Antibody Fv variants against translation elongation factor P

The target is translation elongation factor P, possibly a single domain of it.

Target sequence: MTLWNGQPIAVTPPNFVELEIIETDPGLKGDTAGTGGKPATLSTGAVVKVPLFVQIGEVIKVDTRSGEYVSRVK

Starting Fv, numbered sequentially along each chain: VH: QVQLVQSGAEVRKPGASTKVSCKASGYNFLRGYSHWVRQAPGQGLEWMGIIRLLSGRTTYAQKLQGRVTMTRDTSTSTVYMELSSLRSEDTAVYYCARERVRRSGGHQAMEYWGQGTLVTVSS VL: QSVLTQPSSVSGTPGQRVTISCSGSSSNIGSRNVNWYQQLPGTAPKLLIYGDDERPSGVPDRFSGSKSGTSASLAISGLQSEDEADYYCAAIDSSLGGWVFGGGTKLTVL

A model of the two together, with the target as the first chain:
């Protein structure tokens, strides 16, 4: 909630957020069966689908509108 | 400092079970995986499986499927490996191991190791 | 029979550079990180190389890893008597659904 001239204005989340992965599979399952990824639990508790190469401890960029994985963060 | 301290050596008869413990300290226990790896006398390392510490979900080596069970107790920061229907070829040193979780990931590498637990299966 | 093939032994003299090979397949080394472990007699393994070529803190830079195709190599330069140990490569294997270790290489320092 952002205020300007004493009135509340809409809080606009950033287009992307950077969040740490706190649990995901090590990528043992090679069969995608058309799924194309694995679940990962973020530091917020949210679960997103990530590529199989993504590991615990990495920080990823997530699109705040779609809730989807975008990229790893260096 | 991260430490993994394992339970003491055991002697078992064929057909029995063994349960080895591994207590972690100096690290966020729920972060990452715990591995179990064994080494028969004079032999190489053999991966037995992992447990995902946050969820408790496991993946076992195909060779051991049906005989191995891995669990964890989050209140004591301890993981367990139980191997049933023991045979003489199960005589080995059993190690627990864990990743160091870096911002670049854990790289699927076993950086922290317990001291090992000798389990002898003798008739 | 190891999925990852290593020579059973290698030897060198102090100051030499030695290499230890690790041969795998597209289901492991060809697509996954290779890690190397040193095991001194009577001790637990110690991580030596992770992520194909990275060293954990405390591992001297005379140890180096590399990977090409489905093969990996550990190089030890400036060989020292304390390097006498067993060395294992390891990777995830996607067809087995788990980690695999090479059979191990005994390094003897002459």
């Amino acid at each position: 909630m952002t205020l300007w001239n004493g009135q509340p204005i809409a809080v606009t989340p950033p287009n992307f957020v950077e969040l740490e992965i706190i649990e995901t599979d090590p990528g043992l399952k090679g069969d995608t069966a058309g799924t194309g990824g694995k679940p990962a639990t973020l530091s917020t508790g949210a679960v997103v689908k990530v590529p199989l190469f993504v590991q615990i401890g990495e920080v990823i960029k997530v699109d705040t509108r779609s809730g989807e994985y975008v990229s790893r963060v260096k | 400092q991260v430490q993994l301290v394992q339970s003491g050596a055991e002697v078992r008869k064929p057909g029995a079970s063994t349960k080895v413990s591994c207590k972690a300290s100096g690290y966020n226990f729920l972060r990452g995986y715990s591995h179990w790896v064994r080494q028969a006398p004079g032999q190489g390392l053999e991966w037995m499986g992992i447990i995902r510490l946050l969820s408790g979900r496991t993946t076992y080596a195909q060779k051991l499927q049906g005989r191995v069970t891995m669990t964890r107790d989050t209140s004591t920061s301890t993981v367990y490996m139980e191997l049933s229907s023991l045979r003489s070829e199960d005589t080995a040193v059993y190690y627990c191991a864990r990743e160091r979780v870096r911002r670049s990931g854990g790289h699927q590498a076993m950086e922290y190791w317990g001291q090992g637990t000798l389990v002898t299966v003798s008739s | 029979q190891s999925v990852l093939t290593q020579p059973s032994s290698v030897s060198g003299t102090p100051g030499q550079r030695v290499t230890i090979s690790c041969s795998g397949s597209s289901s492991n080394i060809g697509s996954r990180n290779v890690n190397w472990y040193q095991q001194l007699p009577g001790t637990a393994p110690k991580l030596l190389i992770y992520g194909d070529d990275e060293r954990p803190s405390g591992v001297p830079d005379r140890f180096s890893g590399s990977k090409s195709g489905t093969s990996a190599s550990l190089a030890i330069s400036g060989l020292q008597s304390e390097d006498e140990a067993d060395y294992y490569c390891a990777a995830i294997d996607s067809s087995l659904g788990g980690w695999v270790f090479g059979g191990g290489t005994k390094l003897t320092v002459l």

All structures and the effects of all changes are inferred from computer predictions, not measured.

Mutant 1. With VH R31P + VH G106P in place, predicted binding falls sharply. In the starting design, our current lead, VH R31 in CDR-H1 forms a salt bridge with target E20, and the backbone of VH G106 in CDR-H3 hydrogen bonds to target Q55. The mutant cannot be placed reliably on the target. Proline has no charge or backbone NH and restricts loop shape, so either change could be responsible.

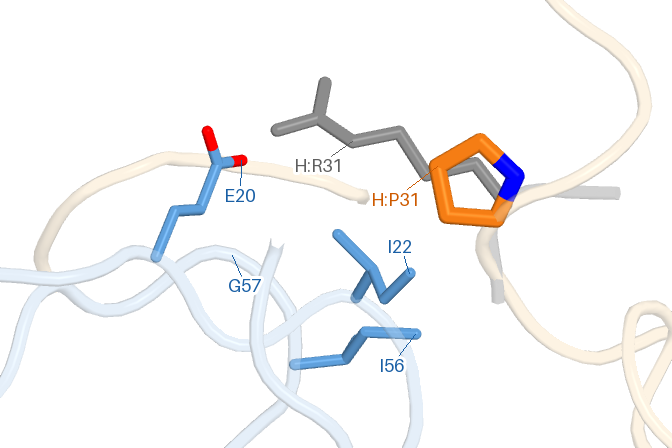
VH R31P near target E20, I22, I56 and G57, with the old side chain gray, the new one orange and target residues blue. In every panel, a dashed line is a polar contact in that particular model; the text counts only contacts that most of the models share.

Mutant 2. The modelled grip of the VH V101W variant on the target loosens. Valine in CDR-H3 rests against target I56, whereas tryptophan lies against G57. VH Q108 gains contact with target Q55, but VH L54 loses its backbone hydrogen bond to target E23. The large ring may fit this spot less well than a compact aliphatic group.

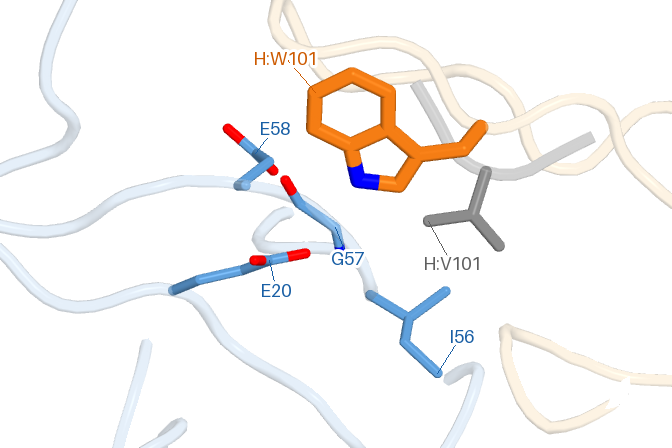
VH V101W beside target E20, I56, G57 and E58.

Mutant 3. Compared with the current lead, VH H107T + VL I92L is predicted to underperform. The backbone hydrogen bond from VH H107 to target Q55 disappears, and threonine makes no lasting contact. In CDR-L3, leucine keeps the isoleucine's contact with target L28 and adds P26. VH G106 switches its hydrogen bond from target Q55 to the I56 backbone, and VH R57 loses its salt bridge to target E23. The cost cannot be assigned to either change.

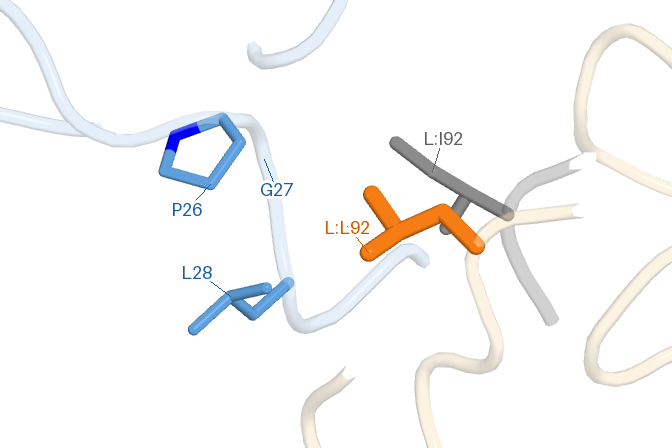
VL I92L beside target P26, G27 and L28.

Mutant 4. With VH S55T in place, computed binding stays about level. This CDR-H2 serine hydrogen bonds to target E23 through its side chain and backbone, while threonine simply leans against E23. VH L54 and VH R57 also lose their polar links to that glutamate. These bonds seem dispensable, or the new packing offsets them. The change is not kept.

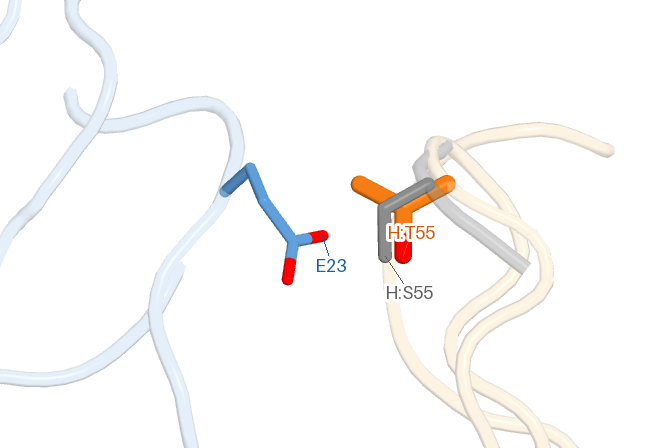
VH S55T beside target E23.

Mutant 5. The predicted hold of the VH G32A variant on the target tightens. Like glycine, the alanine only grazes target I56, but its CDR-H1 neighbors gain contacts: VH R31 packs against target I22, and VH Y33 packs against and hydrogen bonds to target Q55. Alanine allows fewer backbone conformations and may steady the loop. The gain comes despite VH L54, VH S55 and VH R57 losing polar links to target E23. This mutant becomes the current lead.

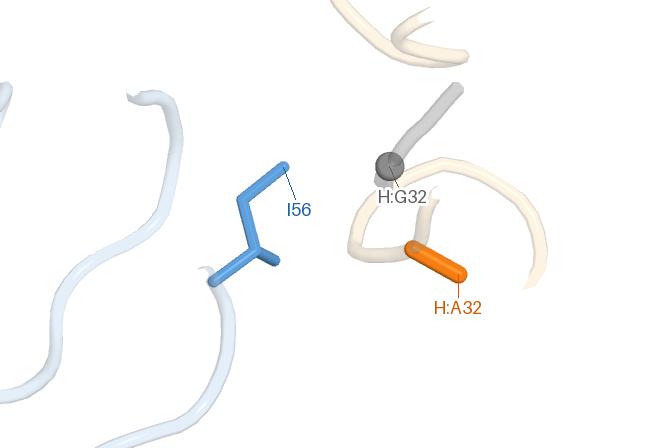
VH G32A beside target I56.

Mutant 6. Against the new lead, VL S94Y is predicted to underperform by a wide margin. The CDR-L3 serine only skims target L28, K29 and G30, while tyrosine presses against L28 and K29. VH Y33 gains a hydrogen bond to the target D25 backbone, but VL R32 loses its bond to the L28 backbone. A rigid ring may disturb how this target loop sits, although the contacts hardly explain so large a drop.

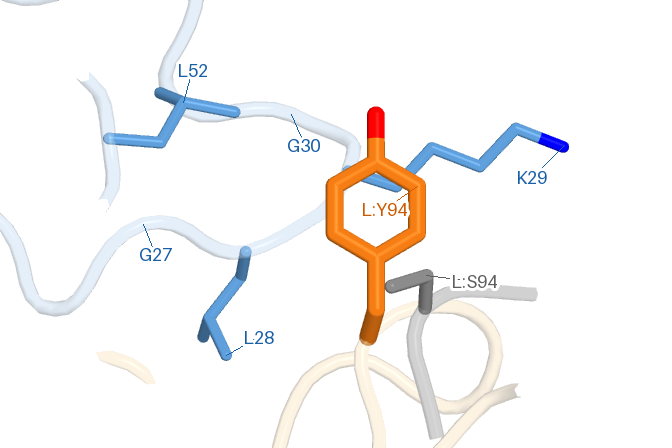
VL S94Y near target G27, L28, K29, G30 and L52.

Mutant 7. With VH S104T + VH Q108N in place, predicted binding falls. In CDR-H3, threonine packs against target K74, which serine only brushes. VH Q108 in the lead hydrogen bonds to the target P26 backbone and to Q55, and also packs against Q55. Asparagine holds none of these contacts, probably because its amide sits on a shorter arm. New contacts from VH Y33 to the target I56 backbone and from VH H107 to target E58 do not make up the difference.

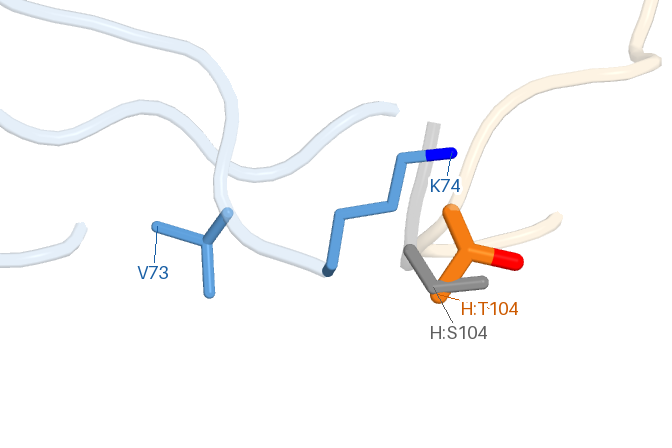
VH S104T beside target V73 and K74.

Mutant 8. The modelled grip of the VH Q108N variant loosens greatly. Asparagine only grazes target Q55 and no longer bonds to P26, although VH Y33 and VH V101 add packing on target T24 and I56, respectively. With the change isolated, the reach of glutamine appears important. The milder loss in mutant 7 suggests that VH S104T partly compensates there.

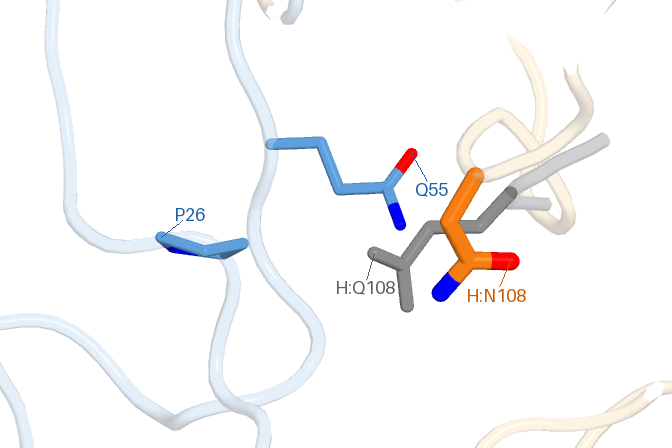
VH Q108N near target P26 and Q55.

Mutant 9. Set beside the current lead, VH Q108D + VL S94Y fares far worse in the prediction. No dependable binding pose emerges. Aspartate is short like asparagine and cannot donate the hydrogen bonds that glutamine can, making it a poor match for target P26 and Q55. However, VL S94Y is already costly alone, so the aspartate's share is unknown.

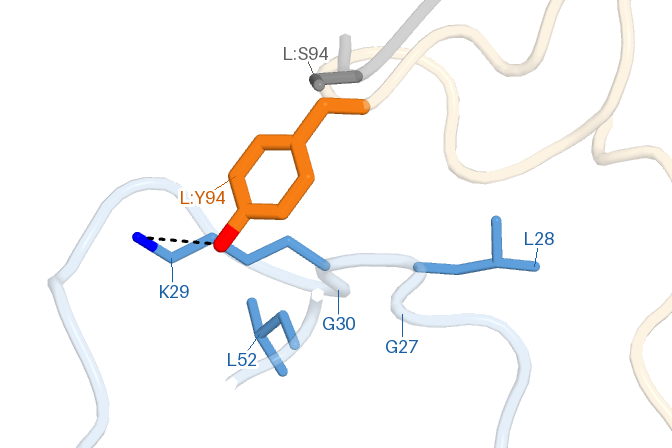
VL S94Y with target G27, L28, K29, G30 and L52.

Mutant 10. With VH H107N in place, computed binding is essentially unchanged. The histidine has no persistent target contact in the current lead. Asparagine packs against target Q55 and hydrogen bonds to the I56 backbone, but a new polar bond may only repay the cost of displacing water. The lead keeps histidine.

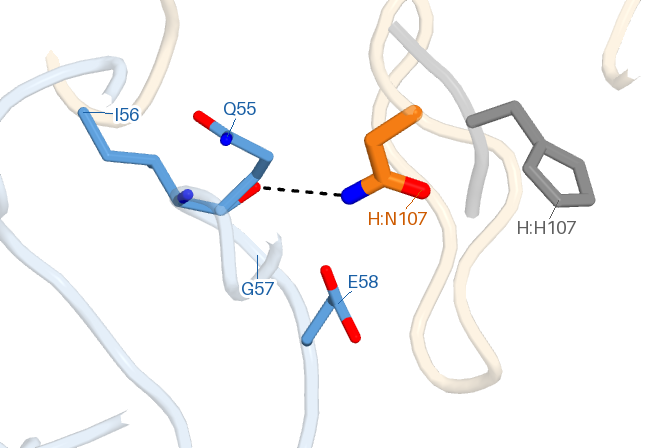
VH H107N near target Q55, I56, G57 and E58.

Mutant 11. The predicted hold of the VH A32W + VH Y33D variant weakens drastically, and its position on the target becomes uncertain. In the lead, VH A32 just reaches target I56, while VH Y33 packs against target D25, P26, Q55 and I56 and hydrogen bonds to Q55 and the T24 backbone. Aspartate removes that ring and brings negative charge near target D25, and tryptophan may crowd the loop. Either could account for the loss.

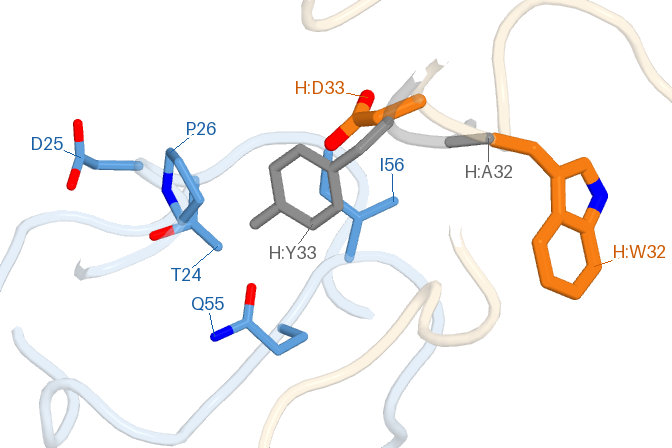
VH A32W + VH Y33D laid onto the earlier design's pose, with target T24, D25, P26, Q55 and I56.

Mutant 12. Relative to the current lead, VL I92L is predicted to underperform badly. Isoleucine packs against target L28, but the leucine mutant has no reliable pose. The side chains are equal in size, so branching may matter for the fit or for CDR-L3 shape. Leucine does reach target L28 in mutant 3, which loses less, so the severity seems to depend on the surrounding sequence.

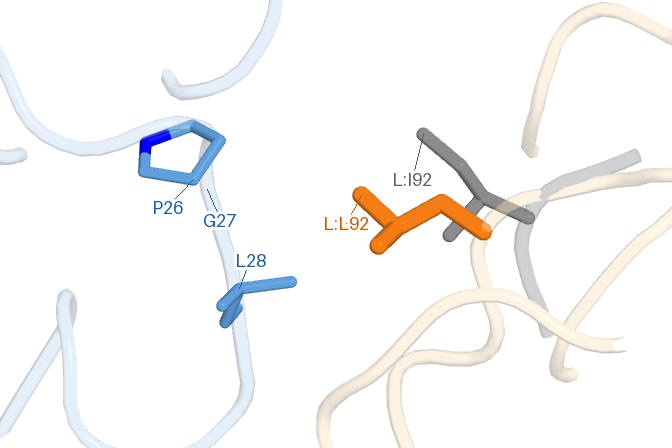
VL I92L with target P26, G27 and L28.

Mutant 13. With VH S55H + VH G106L in place, modelled binding falls. Histidine keeps the serine's packing on target E23 but drops its hydrogen bond. The backbone of VH G106, which bonds to target R72 in this lead, loses that link as leucine and leaves only a glancing contact. Since mutant 4 tolerates losing the serine's bonds, reduced CDR-H3 flexibility or histidine's bulk may matter more, but neither change is tested alone.

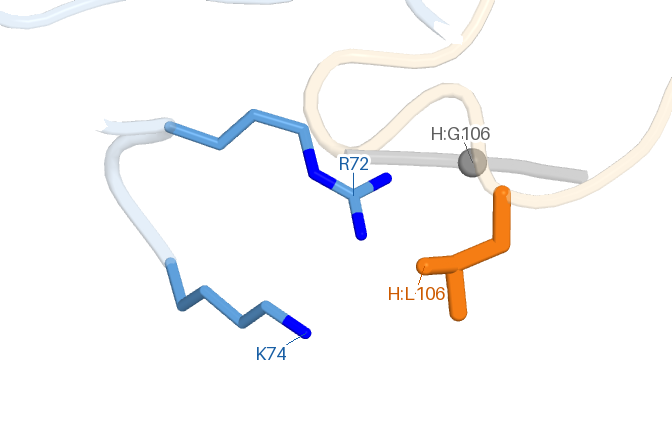
VH G106L near target R72 and K74.

Mutant 14. The predicted grip of the VH L30T + VL W99F variant tightens. Neither leucine nor threonine at VH 30, in CDR-H1, makes steady contact with the target. In CDR-L3, the lead's tryptophan only grazes target L28, whereas phenylalanine packs against it. VH Y33 also gains a hydrogen bond to the target I56 backbone. The smaller ring may seat the leucine better, though an indirect effect of threonine cannot be excluded. Both changes enter the current lead.

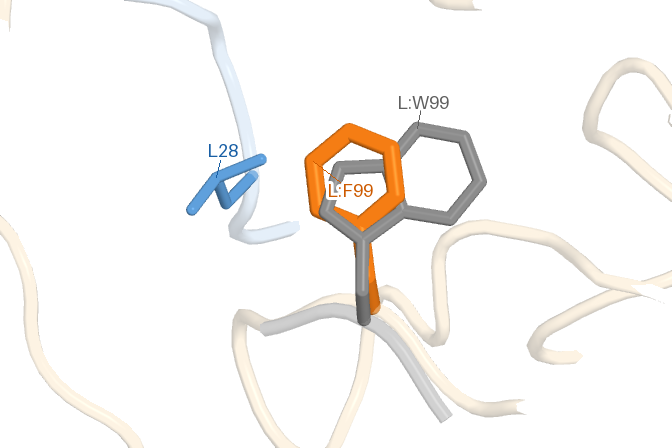
VL W99F beside target L28.

Mutant 15. Compared with this lead, VL R32Q + VL S94R is predicted to roughly match it. Glutamine in CDR-L1 gives up the arginine's hydrogen bonds to the backbone of target G27 and L28. The new arginine at VL 94 packs against target K29 and G30 and hydrogen bonds to their backbone, where serine only brushes past. Meanwhile, target Q55 trades its contacts with VH Y33 for bonds to the VH G106 and VH H107 backbone. Gains and losses appear to cancel, and neither change is kept.

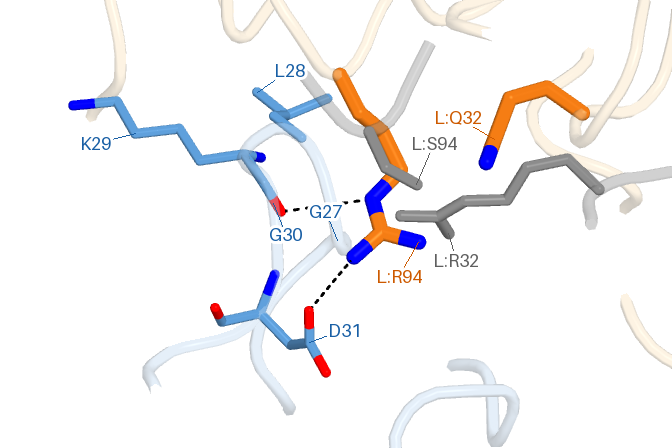
VL R32Q + VL S94R near target G27, L28, K29, G30 and D31.

The best design overall is mutant 14, carrying VH L30T + VH G32A + VL W99F. It is predicted to bind far better than the starting design, with moderate confidence in the modelled interface.

Final sequence: VH: QVQLVQSGAEVRKPGASTKVSCKASGYNFTRAYSHWVRQAPGQGLEWMGIIRLLSGRTTYAQKLQGRVTMTRDTSTSTVYMELSSLRSEDTAVYYCARERVRRSGGHQAMEYWGQGTLVTVSS VL: QSVLTQPSSVSGTPGQRVTISCSGSSSNIGSRNVNWYQQLPGTAPKLLIYGDDERPSGVPDRFSGSKSGTSASLAISGLQSEDEADYYCAAIDSSLGGFVFGGGTKLTVL

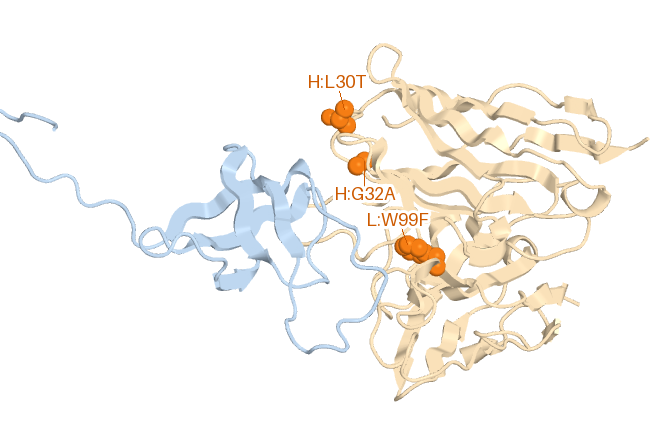
The final complex, with the target pale blue, the binder pale orange and side chains that differ from the start shown as orange spheres.

The predictions favor a binder that grips the target loop from T24 to L28 together with nearby Q55 and I56. An aromatic VH Y33 and a long, neutral VH Q108 bridge these patches, with a small alanine at VH 32 alongside. Target L28 sits against VL I92, VL F99, VH W47 and VH T59, a largely hydrophobic cluster where shape seems to matter. The acidic target residues are met by arginines: VH R31 at E20, and VH R52 at E23 and D25. An arginine at VL 32, or possibly at VL 94 instead, bonds to the target loop's backbone, while VH 55 accepts serine or threonine and VH 107 histidine or asparagine.

The predictions disfavor shortening VH Q108, leucine at VL 92, tryptophan at VH 101 and tyrosine at VL 94. They also argue against the paired prolines, VH A32W + VH Y33D and VH S55H + VH G106L, without separating the changes in each pair. Extra contacts alone do not ensure better predicted binding, and the gains here come with modest changes beside the existing contacts.